# Nanobody substitutions against an Acetobacteraceae HIT domain-containing protein

The target is a HIT domain-containing protein from an Acetobacteraceae bacterium.

Target sequence: MVTPYDPNNIFAKIIKGAIPAKIIARNEYAIAFYNIQPQAKFHALVIPTGPYRNFSDFNVNASPKEHHAFWNLTQEVASLLEEHYLEETKDKNLAGFRLITNKGPASGQEVEHFHVHILGGEKLASLNTKA

Starting nanobody, numbered sequentially along the chain: QVQLQESGGGLVQAGGSLRLSCAASGRTSGIYWMGWFRKAPGKEREFVAAINWRSGSTYYADSVKGRFAFSRDNAKNTVYLQMNSLKPEDTAVYYCVASPRLLISINTESEYDYWGQGTQVTVSS

Predicted complex (target, then binder):
Amino acid sequence: MVTPYDPNNIFAKIIKGAIPAKIIARNEYAIAFYNIQPQAKFHALVIPTGPYRNFSDFNVNASPKEHHAFWNLTQEVASLLEEHYLEETKDKNLAGFRLITNKGPASGQEVEHFHVHILGGEKLASLNTKA
Amino acid sequence: QVQLQESGGGLVQAGGSLRLSCAASGRTSGIYWMGWFRKAPGKEREFVAAINWRSGSTYYADSVKGRFAFSRDNAKNTVYLQMNSLKPEDTAVYYCVASPRLLISINTESEYDYWGQGTQVTVSS
């Protein structure tokens, strides 16, 4: 069963400027901003500006220009993170990052607007935590 | 220490254009971001534009996107804000800003350590 995209979700509101976000970078088709409840020392979200509910929706329905812009912005933020933490800590082992995207309730997706988490700035916990 | 000096402000009729300049001096090699904020009468200071000094990538507030263009001249340590199709609501004091930190929130004024004195832009109807 496919749930339609809800244009009133919190990420759609950030795109419209209806609620504020701390912007890291943006381009024509994507926005990167800090997560308000960070799960790591660095925790950002990258979202497309188009109305895609999850990775599958974005992958199937976004244009080539939207794909290019989204992943380029993701790389731009990851590069800023790596350079920053290498410079700040002098320890390349703390400059790595993890990308996470969730689809559906089993993965813990809470907002049905496609987003990729970028986590870093410290040694991250194991890939999956015990319940 | 970095000093920022704006120029190019003035009075212009609606629909007109102005070009603001901001010259940076001092220890400019450590700057990663430059930008513009503005303060209109009765309003809070707001983000206008930013440029990543290393990459040259530019970012704009929605209210100015398509009308304003931000550029740099590395040889002169100077950035420019070309303001076209000016409207009365663009009337404000415009501040050049700079940050020595790479990983910032570009639209948050507290991320910018260095501020110019401001230049007045007045757009008459």

All structures and binding effects described here are inferred by computation, and none has been observed experimentally.

## 1. S105T

S105, in the nanobody's CDR3, rests against target K22 and Y34 and hydrogen-bonds to the backbone of I23. With threonine here, predicted binding is weaker, and the starting design remains the parent. The mutant cannot be placed reliably on the target. Threonine keeps the hydroxyl, so its extra methyl group may crowd a snug site.

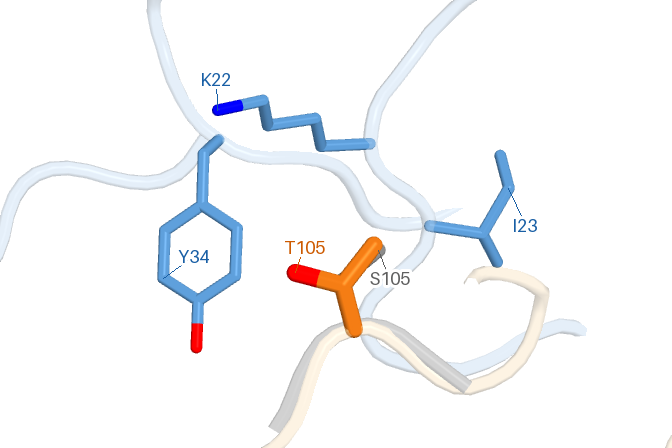
S105T near target K22, I23 and Y34, with the old side chain in gray, the new one in orange and target residues in blue. These views use one predicted model apiece and draw its polar contacts as dashes; a bond that most other predictions lack is treated as absent in the text.

## 2. L102I+L103V

These CDR3 leucines lie against a target helix: L102 touches L80 and E83, while L103 meets L80, H84 and the strand residue F42. Predicted affinity is much lower, and the parent stays. No dependable binding geometry emerges. Both replacements branch closer to the backbone and may fit this surface poorly, though their effects cannot be separated.

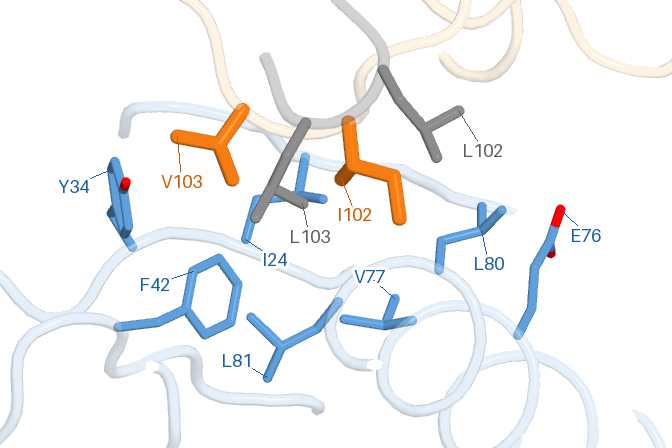
L102I+L103V among target residues including F42, E76, L80 and L81.

## 3. N107G

N107 in CDR3 hydrogen-bonds to the backbone of target A21 and I23 and also leans on I23. Glycine makes predicted binding much weaker and is not kept. The mutant's placement is uncertain, but glycine has no amide side chain to hold the target loop, and it probably makes CDR3 more flexible too.

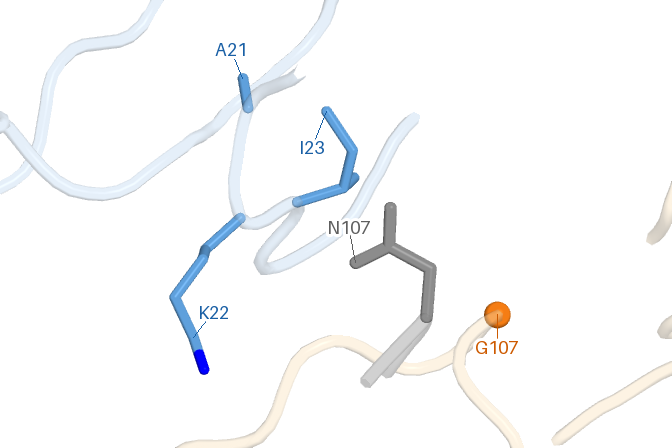
N107G beside target A21, K22 and I23.

## 4. L103I

This substitution changes only the leucine nestled against target F42, L80 and H84. Predicted affinity is lower, so leucine stays. The model offers no trustworthy complex. Because the two isomers have the same size and similar hydrophobicity, the result suggests that this patch is sensitive to side-chain shape.

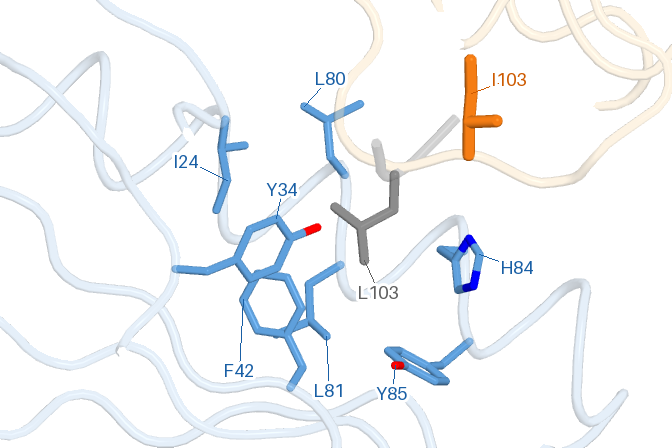
L103I with target residues including Y34, F42, L80 and H84.

## 5. S55G+L103V+N107D

S55 in CDR2 has no lasting contact with the target, L103 covers the patch around target F42, and N107 binds the backbone of target A21 and I23. Predicted binding is far weaker, and the parent is unchanged. The bound arrangement is unresolved. Valine has less reach than leucine, and aspartate lacks asparagine's hydrogen-bond donor, so either could contribute to the loss.

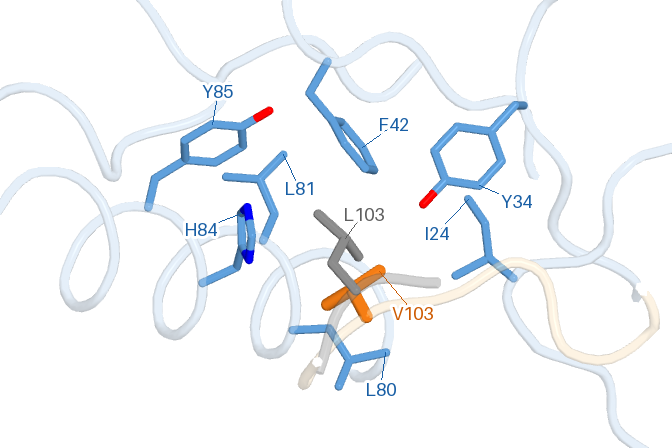
L103V near target F42, L80 and H84, with the mutant overlaid on the parent's pose.

## 6. W33F

W33 in CDR1 only grazes target I24. With phenylalanine, predicted affinity is essentially unchanged, and the parent is retained. F33 makes no persistent target contact, which suggests that the tryptophan's light touch contributes little.

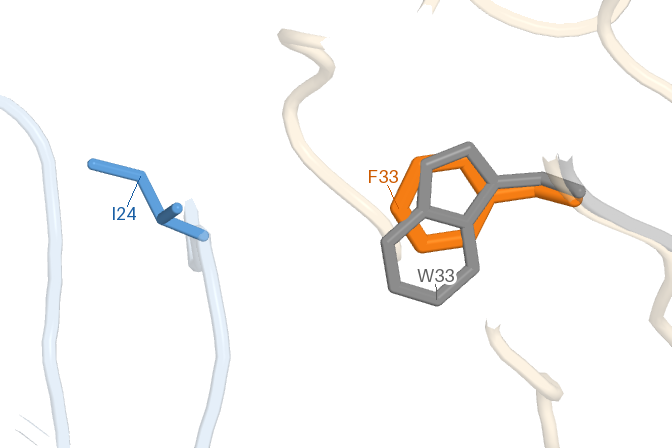
W33F near target I24.

## 7. I106L

I106 in CDR3 sits against target I23, and their backbones share a hydrogen bond. Predicted binding is about the same with leucine, which is not carried forward. L106 keeps the backbone bond but rests on target I24 instead, while nanobody Y59 gains side-chain contact with target E76. One hydrophobic contact appears to stand in for another.

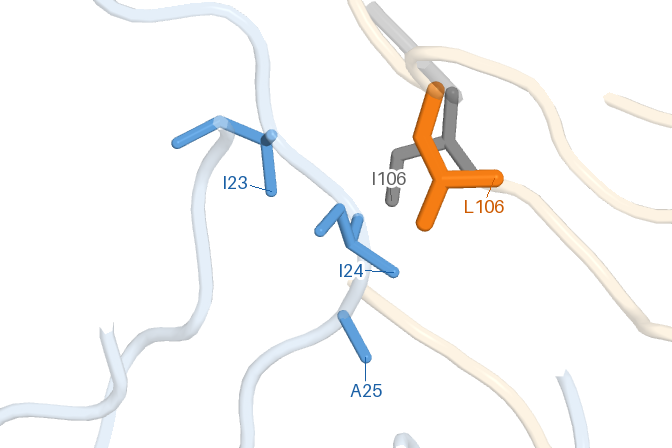
I106L beside target I23, I24 and A25.

## 8. I104F+T108D

Both CDR3 residues are marginal contacts: I104 brushes target I23, I24 and Y34, and T108 brushes K22. The mutant's predicted affinity is much lower, and it is set aside. Its position on the target is unclear. Aspartate might seem a good partner for K22, but any benefit is outweighed, perhaps by the bulk of F104 or an altered loop shape.

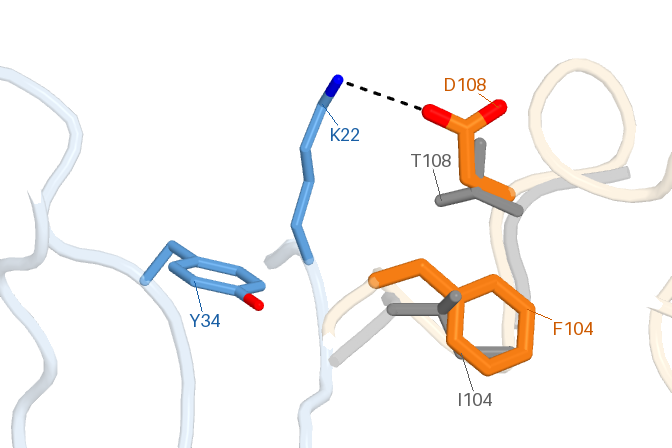
I104F+T108D near target K22 and Y34.

## 9. I106F

Phenylalanine replaces the isoleucine that contacts target I23 through both backbone and side chain. Predicted binding is stronger, and this mutant becomes the parent. F106 preserves the backbone bond and extends across target I23, I24 and A25. That wider coverage seems to outweigh the loss of the hydrogen bond from nanobody Y59 to target E76 and the salt bridge from framework D62 to target R26.

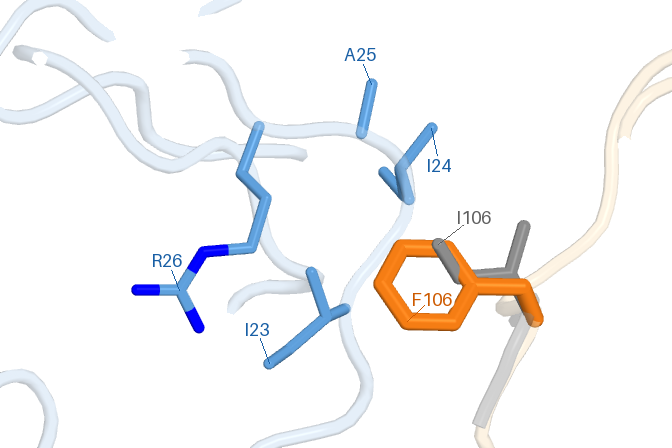
I106F along target I23, I24, A25 and R26.

## 10. L102V

Valine shortens the CDR3 side chain that lies on target L80 and E83. Predicted affinity falls sharply, and the I106F parent stands. V102 still touches both residues, so the contacts do not explain the drop. The smaller side chain may fit less closely in this particular background.

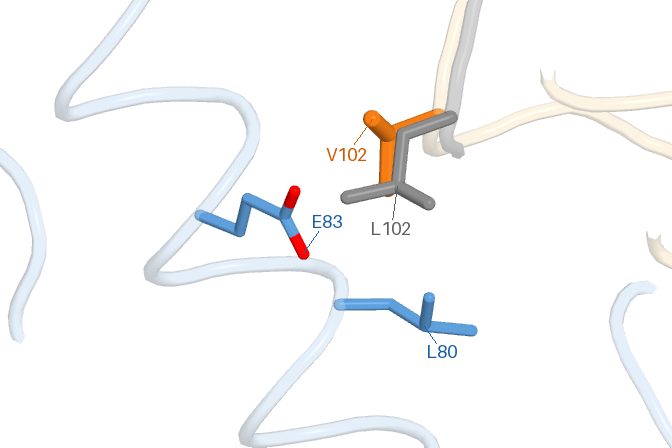
L102V against target L80 and E83.

## 11. Y59V+N107S

Y59 in CDR2 leans on target R26, and N107 bonds to the backbone of target A21 and I23. Predicted binding is much weaker, so neither substitution is kept. No reliable complex is found. Serine may be too short to replace the amide, consistent with N107G, but losing the tyrosine ring could also matter.

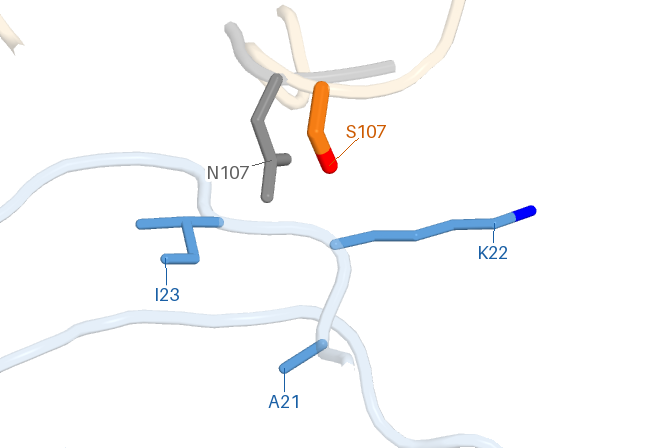
N107S near target A21, K22 and I23, with the mutant overlaid on the parent's pose.

## 12. W33L+L102V

In the parent, W33 has no sustained target contact, and L102 touches target L80 and E83. Together the substitutions give higher predicted affinity, and both join F106 in the new parent.

V102 now meets target L80 and H84. Nanobody Y32 gains contact with target L80 and the backbone of L103 bonds to target Y34, while S105 leaves Y34. L33 itself stays off the target, yet it is the only difference from mutant 10. It probably acts indirectly, perhaps giving CDR3 room to settle differently. W33L is not tested without V102.

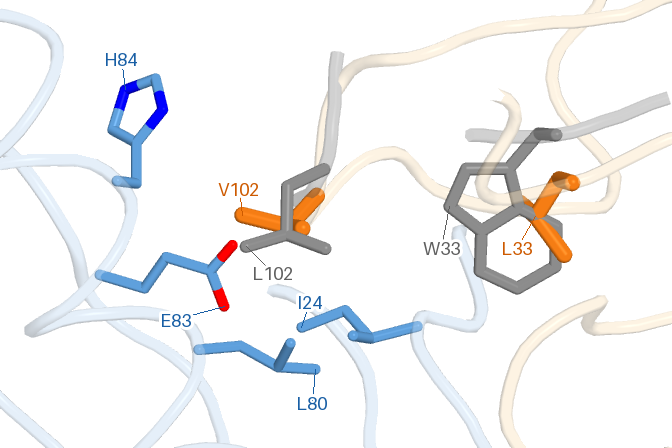
W33L+L102V with target I24, L80, E83 and H84.

## 13. F106I

F106 now spans target I23 through R26, and this substitution restores the original isoleucine. Predicted binding is weaker, so phenylalanine stays. I106 keeps the backbone bond but reaches only I23, and nanobody Y32 loses target L80. The bonds from nanobody Y59 and D62 to target E76 and R26 return, but apparently do not make up for the lost coverage in this parent.

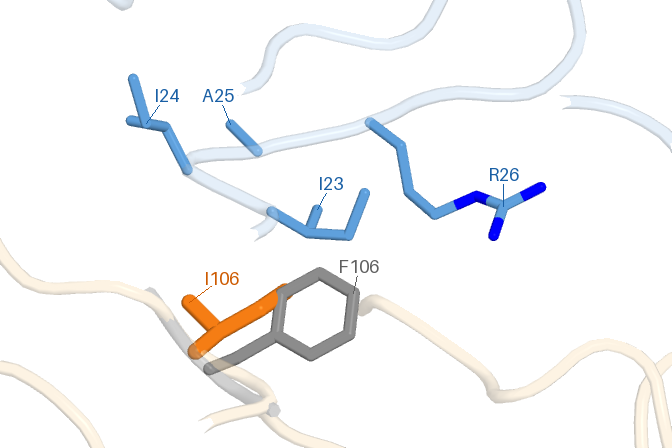
F106I beside target I23, I24, A25 and R26.

## 14. R54D+Y59F+F106G

R54 in CDR2 forms a salt bridge with target E83, Y59 rests on target A25 and R26, and F106 covers target I23 through R26. Predicted affinity is far lower, and the parent holds. The mutant has no well-defined placement. Aspartate would face a like charge and glycine removes the ring at 106, both plausible costs, though no substitution is isolated.

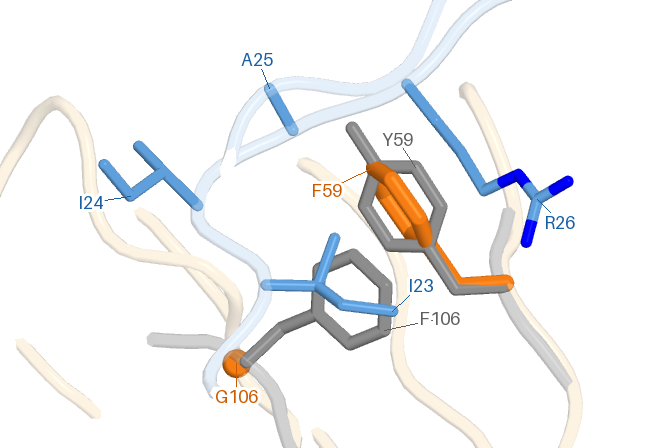
Y59F and F106G near target I23 through R26, with the mutant overlaid on the parent's pose.

## 15. S105R

S105 touches target K22 and bonds to the backbone of I23. Arginine leaves predicted binding much weaker and is dropped. Its contacts cannot be established, but a long cationic side chain would risk both crowding and repulsion from K22. Along with S105T, this suggests there is little spare room.

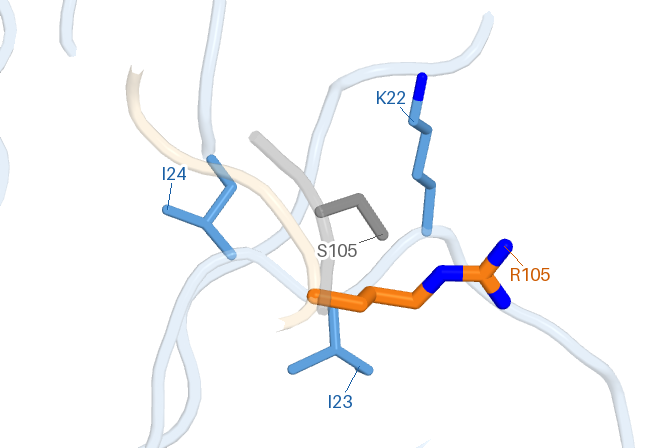
S105R near target K22, I23 and I24.

## 16. Y32E+R54S+F106L

Y32 in CDR1 contacts target L80, R54 pairs with target E83, and F106 lies along target I23 through R26. Much lower predicted affinity leaves the parent in place. The model does not settle on a complex. Adding a negative charge and removing a positive one probably suits the acidic target helix poorly, and leucine may also cover less than phenylalanine.

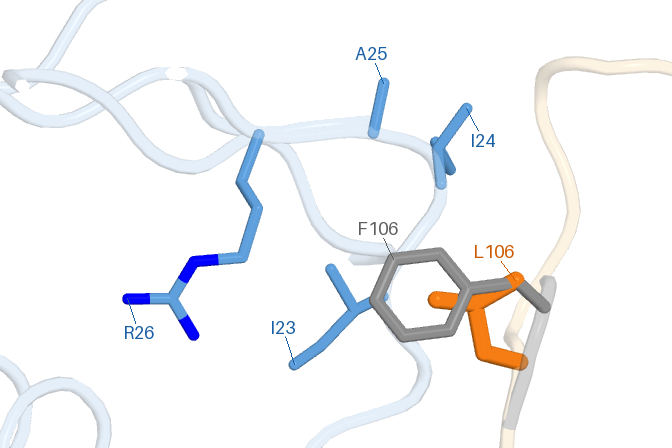
F106L along target I23 through R26, with the mutant overlaid on the parent's pose.

## 17. N52R

N52 in CDR2 makes only glancing contact with target E76. With arginine, predicted binding is stronger, and the mutant becomes the parent.

R52 hydrogen-bonds to the backbone of target I24 and lies against L80, so its length probably lets it link strand and helix. Nanobody Y32 moves from target L80 to E83 and E88, and R54 adds close contact with E83. The gain comes despite S105 losing its hydrogen bond to target I23.

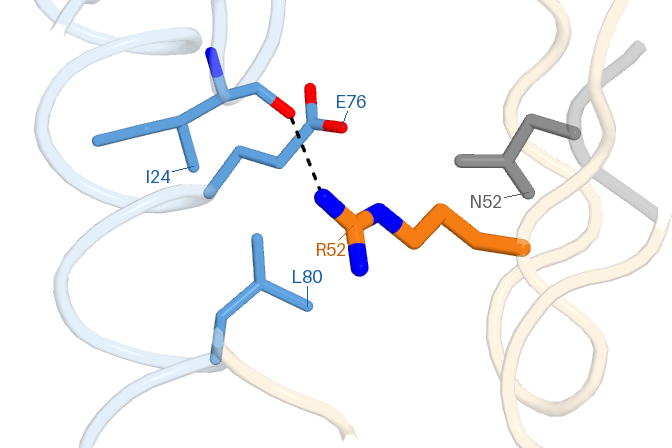
N52R with target I24, E76 and L80.

## 18. Y32K+P100L+F106I

Y32 rests on target E83 and E88, P100 in CDR3 skims E88, and F106 stretches from target I23 to R26. Predicted affinity is higher, and all three substitutions are kept.

K32 forms a salt bridge with E83 and still touches E88, while L100 remains peripheral. I106 contacts only I23 and keeps its backbone bond. Nanobody S105 regains its hydrogen bond to I23 but no longer rests against it, and L103 loses its bond to target Y34. Since F106I alone weakens predicted binding in mutant 13, the new charge pair is a plausible source of the gain, but it is not isolated.

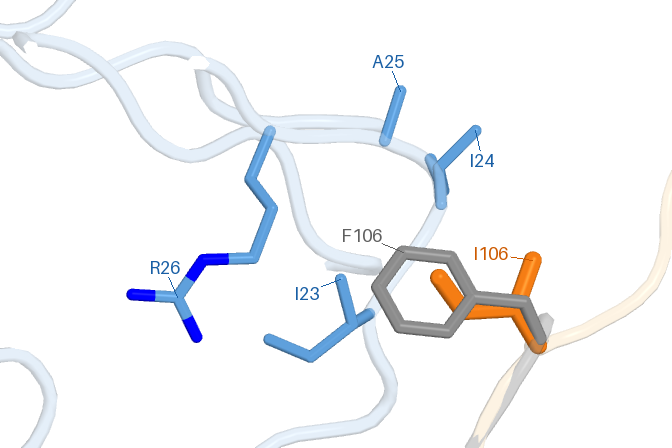
F106I with target I23, I24, A25 and R26.

## The final design and what the target favors

Mutant 18 is the best design overall. It carries Y32K+W33L+N52R+P100L+L102V relative to the start, with position 106 back to isoleucine. Its predicted binding is much stronger than the starting design's, and its interface is modelled with confidence.

Final sequence: QVQLQESGGGLVQAGGSLRLSCAASGRTSGIKLMGWFRKAPGKEREFVAAIRWRSGSTYYADSVKGRFAFSRDNAKNTVYLQMNSLKPEDTAVYYCVASLRVLISINTESEYDYWGQGTQVTVSS

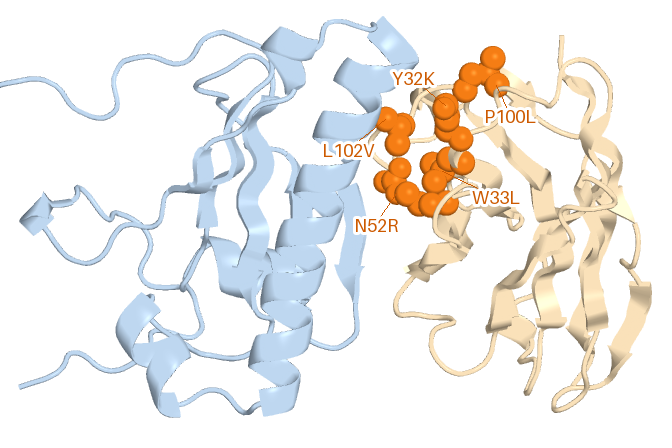
The final complex, with the target in pale blue, the nanobody in pale orange and side chains that differ from the start as orange spheres.

The predictions favor a CDR3 that holds the backbone of the target's A21–I23 loop, using a small serine at 105, a backbone hydrogen bond at 106 and asparagine at 107. The side chain at 106 is best kept hydrophobic: phenylalanine leads in direct comparisons, although isoleucine serves in the final combination. Leucine is preferred at 103, against target F42, L80, L81 and H84. Valine at 102 is favored only in designs that also carry L33.

Along the target's acidic helix, the predictions favor long, positive side chains. In the final model, nanobody K32 pairs with target E83, R54 pairs with E83 and E87, and R52 links L80 to the I24 backbone. Nanobody Y59 adds contacts with target A25, R26 and E76, and D62 pairs with R26.

The predictions argue against enlarging 105, replacing N107 or putting a β-branched residue at 103. Acidic residues at 32 or 54 also look unfavorable, though they are tested only alongside other substitutions.